# Minibinder edits against a Piscinibacter nuclear transport factor 2 family protein

The target is a nuclear transport factor 2 family protein from Piscinibacter.

Target sequence: MKTTETDVLCHSPEAAVRSLQAAYRRGDLEAAVRCQDFRSEAILRMRRQAISFDAEAIERKARSLELSFRQATVERWPDFEGVTSTITSVEQIFDEFYMAIETGTVGACTYVRTLHLSWIGNRWSVLGAMHRPCTHG

Starting binder: SAEELREELVRKWRDYYRALKEGLRLYREGVDRELVRRIFRDLDEAYREIEEVEERFAEALRR

Modelled complex:
Amino acid sequence: MKTTETDVLCHSPEAAVRSLQAAYRRGDLEAAVRCQDFRSEAILRMRRQAISFDAEAIERKARSLELSFRQATVERWPDFEGVTSTITSVEQIFDEFYMAIETGTVGACTYVRTLHLSWIGNRWSVLGAMHRPCTHG
Amino acid sequence: SAEELREELVRKWRDYYRALKEGLRLYREGVDRELVRRIFRDLDEAYREIEEVEERFAEALRR
């Protein structure tokens, strides 16, 4: 079993972010999935619509988010070559929800963005798909 | 300036999450549905404003 040797180690916000980036670099879809918390992401998205606290609806949305992530990633694997970043602040908002400011570079591009994280069961996770910075048109 | 945009971004996310925490607390308690709706409507607007600041910040950094 190889997952234990290369398993996601998410003991800090920085480790969770770096683990997702590393999973992208080595093409490890299952590791990338394990770096994320689709349930917490679902809660945040559903709250914008004043959706019921129904646990079943949250789980269905979480599964939908995971399947969409898997499909999008297989179709267009994010390229994190040359990305270097630092988490410059982390703030607990409530319960499992945190925000973090990521600053970094890729090539000549310097970027800043906000990442959303969760802390549940001794595990830091990223909320939402993390795309390569500075690749937009 | 890029530094002013960074400070604005941090402030807006902090305010956003404070309001989200309060909205979720009130939603869980079921006490004031109209207030909860107003809070989440305001959160949608705030999120769009934050995205605009992020874009302006990214542009400022690329110069």

None of these binders has been made or assayed; all structures and binding effects are predictions.

## Trial 1: W13->L and L20->F

W13->L and L20->F, both in the binder's first helix, are together predicted to impair binding. Neither the starting design nor this variant can be placed reliably on the target, so contacts cannot explain the result. The starting design remains the parent.

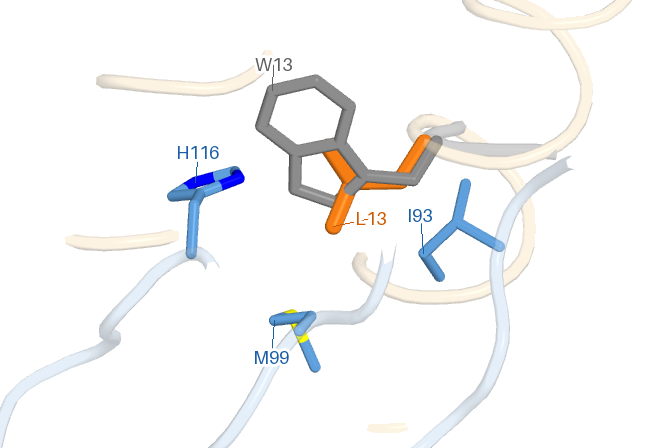
W13->L near target I93, M99 and H116, with the old binder overlaid on the new pose (old side chain gray, new one orange, target residues blue). In every panel, a dashed line is a polar contact in that particular model; only those that persist from model to model count as bonds in the text.

## Trial 2: Y47->F

Y47->F, in the second helix, is predicted to be harmless but brings no gain. The ring loses its hydroxyl and lies against target R47. Because the parent's placement is uncertain, it is unclear whether that contact is new. The edit is dropped.

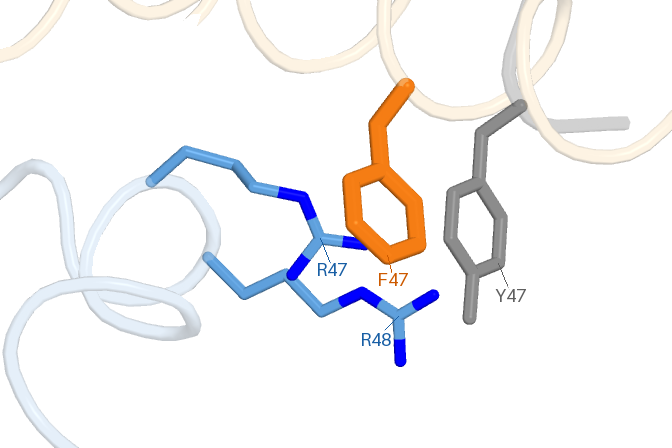
Binder Y47->F beside target R47 and R48.

## Trial 3: D44->E and L61->V

The predicted effect of D44->E with L61->V, both in the second helix, is neutral. Binder E44 forms a salt bridge with target R48, and V61 meets target V112. These plausible pairings give no advantage over the poorly placed parent, which stays.

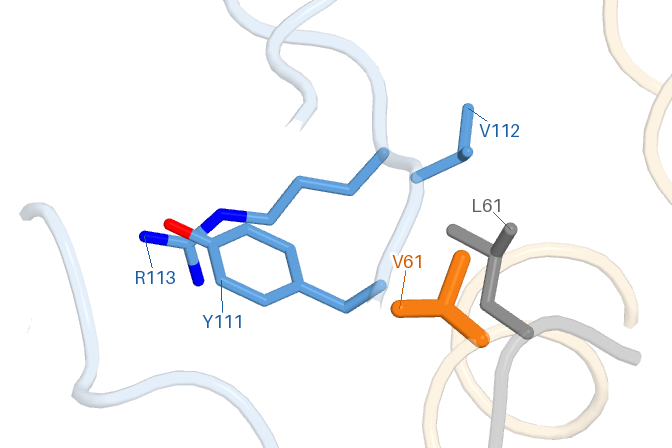
L61->V near target Y111, V112 and R113, with the old binder overlaid on the new pose.

## Trial 4: L9->I and L24->K

L9->I and L24->K leave predicted binding about where it was. One reshapes a hydrophobic side chain in the first helix and the other adds a positive charge, but the binder still has no dependable position. Neither is kept.

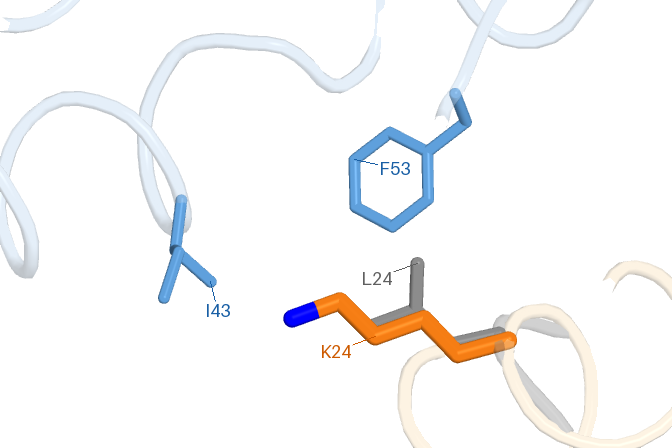
L24->K near target I43 and F53, with the old binder superimposed on the new pose.

## Trial 5: Y17->H

Y17->H is disfavored by the calculation. The smaller, more polar ring may offer less surface to bury from the first helix, though there are no trustworthy contacts to confirm this. Binder Y17 stays.

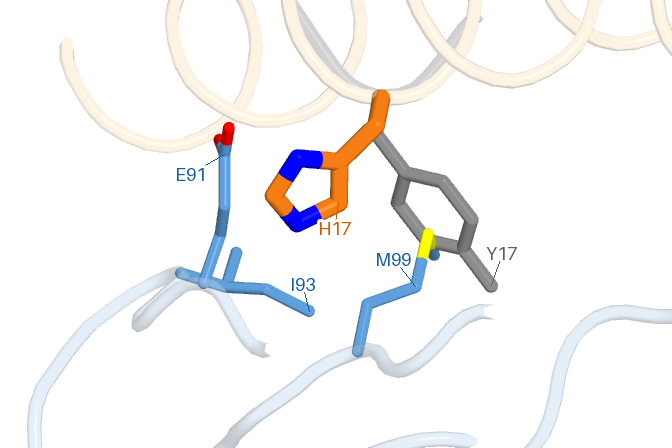
Y17->H near target E91, I93 and M99, with the old binder overlaid on the new pose.

## Trial 6: R14->W and R62->M

The calculation is indifferent to R14->W with R62->M. Trading an arginine on each helix for a hydrophobic residue leaves the binding mode unresolved, and the parent is unchanged.

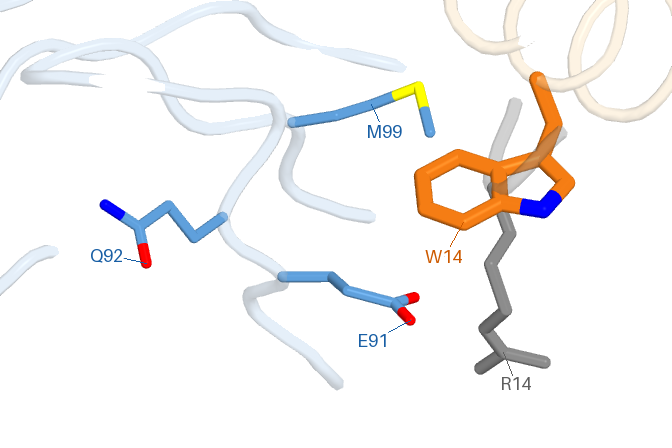
R14->W beside target E91, Q92 and M99.

## Trial 7: L9->F and L20->E

L9->F and L20->E have a negative predicted effect and are discarded. Two first-helix leucines give way to a bulky ring and an acid. With placement uncertain before and after, the loss cannot be traced to either.

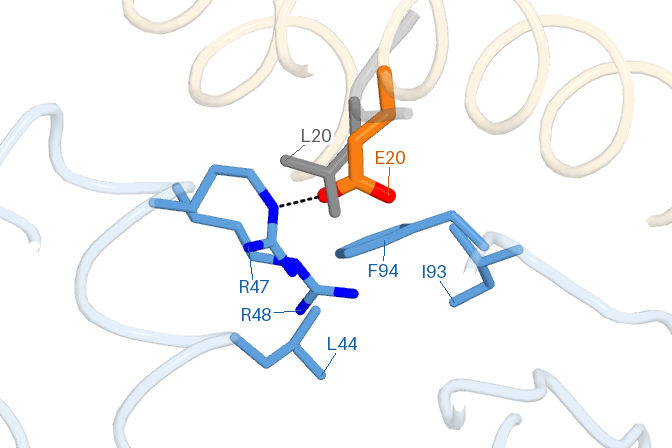
L20->E among target L44, R47, R48, I93 and F94.

## Trial 8: D44->Y and E54->D

The pair D44->Y and E54->D is predicted to be harmful. It removes one acid from the second helix and shortens another, again without interpretable contacts. The starting design is still the parent.

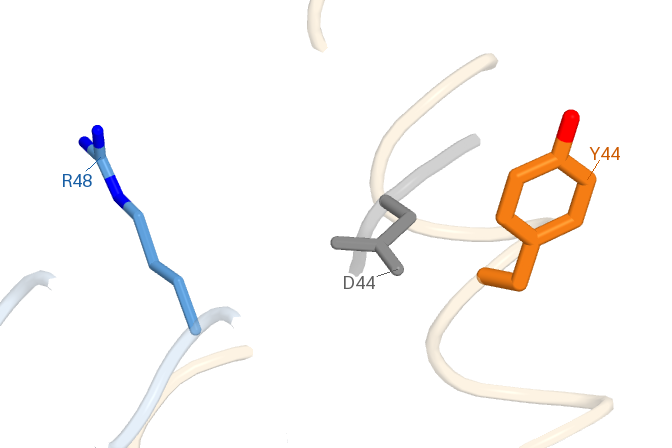
D44->Y beside target R48.

## Trial 9: L24->S and E54->K

With L24->S and E54->K, the modelled interface improves greatly. The binder now takes a defined position: K54, on the second helix, rests against V112 in a target strand, while S24, on the first, only grazes R47 in a target helix.

Lysine's long, flexible chain may suit this spot because it can cover a valine while holding its charge clear. The small serine may also let the helices approach. The edits arrive together, so neither gets sole credit, and both enter the new parent.

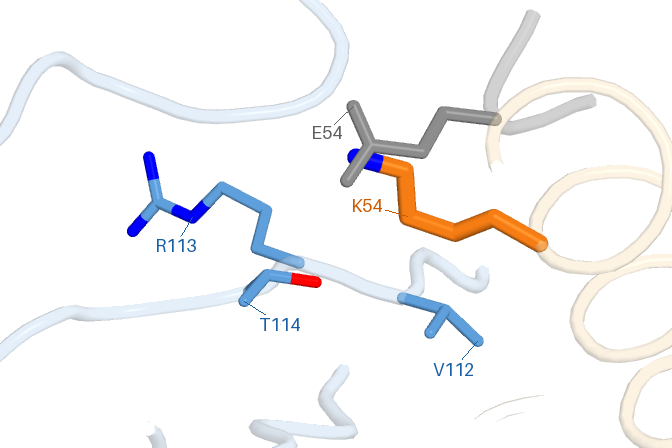
E54->K beside target V112, R113 and T114.

## Trial 10: V10->F and L61->Y

V10->F and L61->Y are predicted to impair binding severely. Binder F10 keeps the valine's contact with target E91 and adds M99. Binder Y61 still touches target T103 but trades T110 for V112.

The whole binder shifts. Its W13 gains contacts with target I93 and H116, and its Y16 with target R47. However, the hydrogen bonds from R6 to target S89 and from W13 to target T114 break, and L9 leaves target I101. The larger rings probably disturb the fit along the strands. Both edits are rejected.

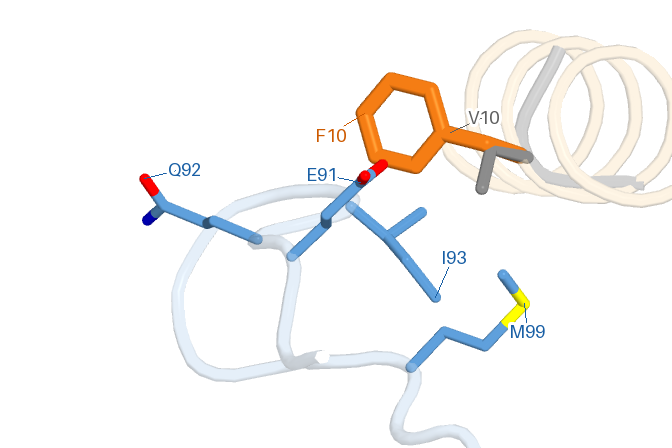
V10->F near target E91, Q92, I93 and M99, with the old binder overlaid on the new pose.

## Trial 11: F40->Y

F40->Y, in the second helix, is predicted to improve binding. The phenylalanine touches only target A50. Tyrosine keeps that contact, leans on target R48 and hydrogen-bonds to the backbone of target R47. Nearby, binder S24 now sits against R47 and hydrogen-bonds to it, and R28 reaches target F53, although Y27 loses target S52.

The only chemical addition is a hydroxyl, which seems to anchor the binder where the target's helix gives way to a loop. Y40 joins the parent.

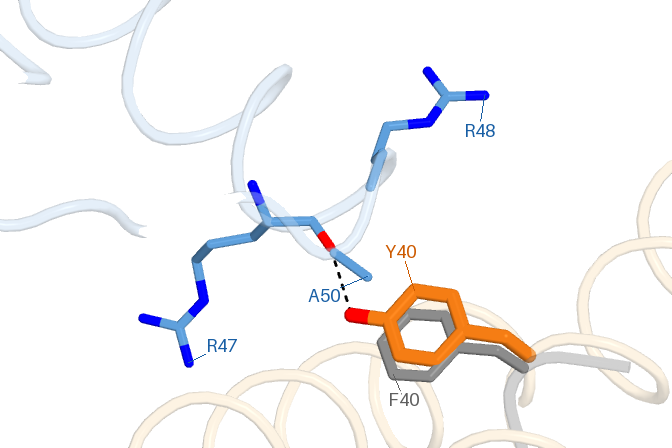
F40->Y beside target R47, R48 and A50.

## Trial 12: L9->G and K21->R

The calculation strongly disfavors L9->G with K21->R. In the parent, L9 contacts target I101 and K21 lies along target F94; the variant loses any reliable placement. Glycine removes a hydrophobic side chain and tends to destabilize helices, making it the likelier cause, but the arginine is not tested alone. Neither is kept.

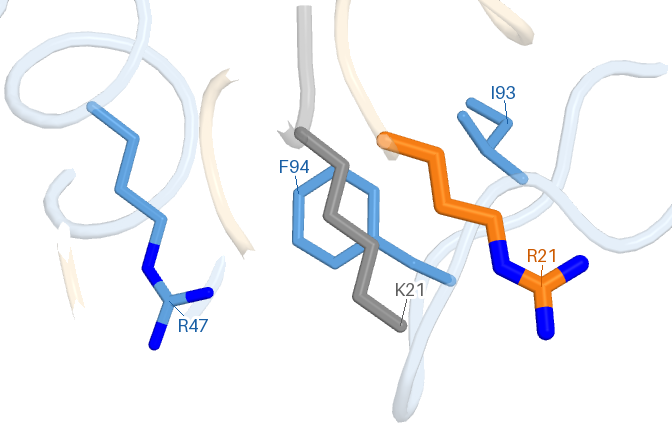
K21->R near target R47, I93 and F94.

## Trial 13: L20->Y and K21->M

The modelled interface deteriorates with L20->Y and K21->M. Binder Y20 retains the leucine's contact with target R48, adds R47 and F94, and hydrogen-bonds to the backbone of target L44. Binder M21 meets target F94 as the lysine does.

Elsewhere, binder Y17, S24 and R28 lose their packing against target H116, R47 and F53, respectively. The larger ring may win its contacts at its neighbors' expense, though the methionine could contribute. The parent stands.

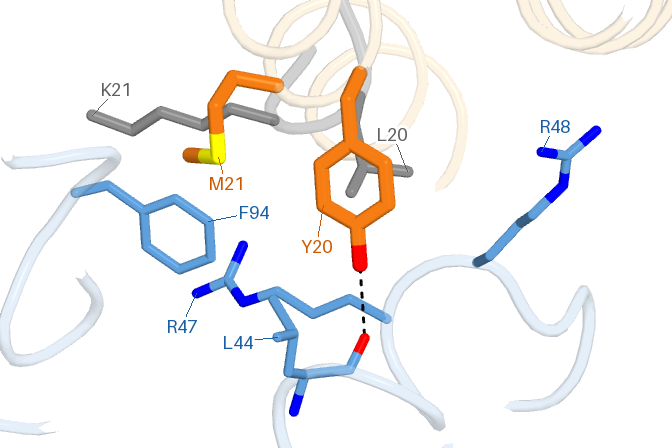
L20->Y and K21->M beside target L44, R47, R48 and F94.

## Trial 14: W13->L and A19->T

The predicted effect of W13->L with A19->T is positive. Binder W13 touches target M99 and T114 and hydrogen-bonds to the latter, whereas L13 settles against target M99 and I101. Binder K54 now hydrogen-bonds to T114 and also contacts target R113, while Y17 shifts its packing from target H116 to M99. Binder position 19 makes no lasting contact in either form.

Leucine plausibly fits the hydrophobic patch and frees target T114 for the lysine, although an indirect effect of T19 cannot be excluded. W13->L also appears in the disfavored pair of trial 1, so its partner edit or the background evidently matters. Both edits are carried forward.

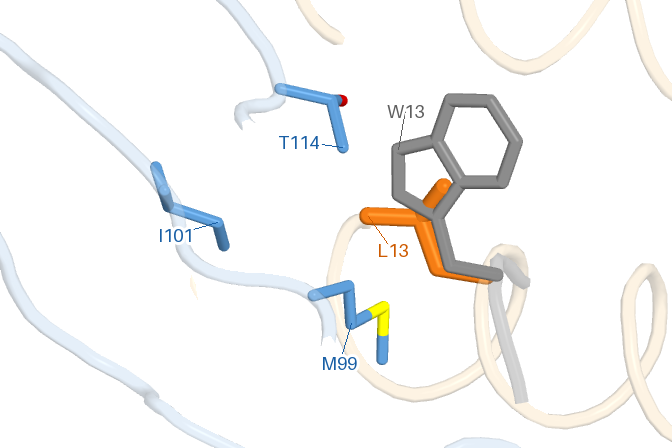
W13->L beside target M99, I101 and T114.

## Trial 15: Y27->M and R62->G

Y27->M and R62->G are predicted to be harmless, with no clear benefit. Binder M27 keeps the contacts with target A50 and I51 and adds S52, but lacks the tyrosine's hydrogen bond to the A50 backbone. Binder G62 retains only a trace of the arginine's contact with target T110. These positions may be tolerant, or the effects may offset each other. The parent is retained.

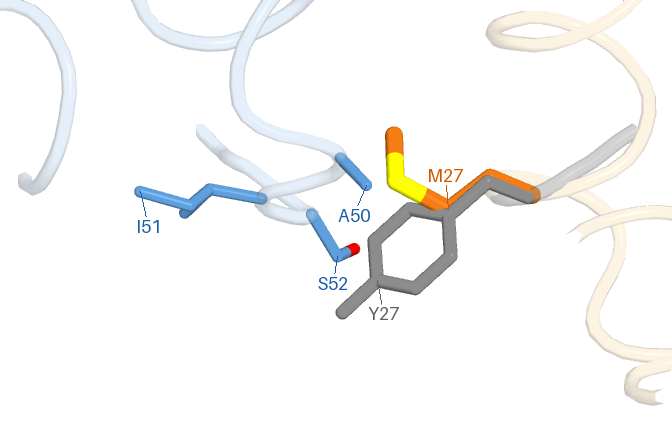
Y27->M beside target A50, I51 and S52.

## Trial 16: K54->Y

K54->Y is predicted to be very harmful. The lysine lies across target V112 and R113 and hydrogen-bonds to T114; with tyrosine, the binder no longer has a well-defined position. A rigid ring probably cannot reproduce that combination of slender packing and a polar tip. K54 stays.

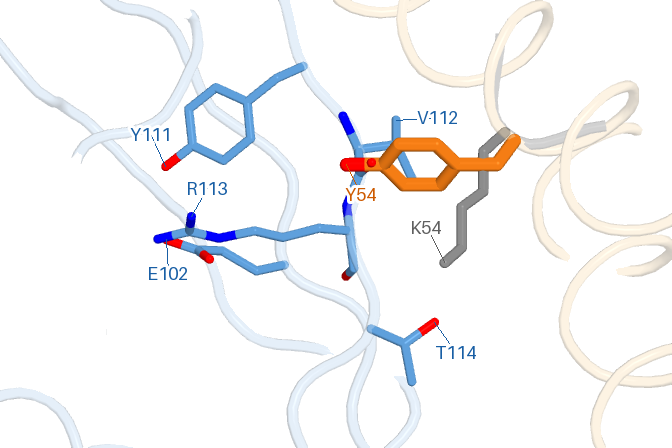
K54->Y near target E102, Y111, V112, R113 and T114, with the variant overlaid on the parent's pose.

## The design with W13->L, A19->T, L24->S, F40->Y and E54->K

The best design comes from trial 14. The calculation favors it strongly over the start and models its interface with confidence.

Final binder: SAEELREELVRKLRDYYRTLKEGSRLYREGVDRELVRRIYRDLDEAYREIEEVKERFAEALRR

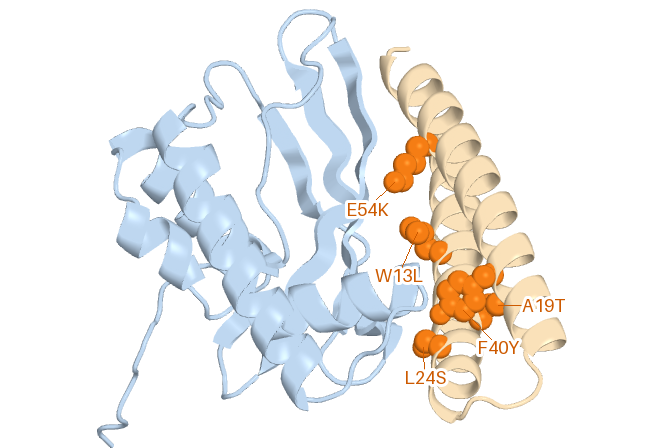
The whole final complex, with the target pale blue, the binder pale orange and side chains that differ from the start as orange spheres.

The predictions favor a binder that covers the target's strands and also holds its helix and loop from R47 to F53. Single edits give the clearest evidence for two binder positions: a flexible lysine at 54, spanning target V112 to T114, and a tyrosine at 40, hydrogen-bonding to the target's R47 backbone.

Along the strands, the favored design places leucines at binder positions 9 and 13 on the patch formed by target M99 and I101. Binder Y17 covers target I93 and M99 and hydrogen-bonds to H116, while binder F57, A58 and L61 cover target T103 and T110 to V112. Binder R6 and R14 add polar links to target S89 and E91. Toward the other end, binder L20 meets target R48, K21 meets target F94, and the small, polar S24 bonds to target R47. Binder Y27 and R28 line the loop. Most of these preferences rest on modelled contacts or paired edits and are less certain.

The predictions argue against tyrosine at binder position 54 and histidine at 17. On the weaker evidence of paired edits, they also disfavor glycine at 9, aromatic rings at 10 and 61, and replacing L20. Extra contacts from a larger side chain are not expected to help when they cost the binder its fit elsewhere.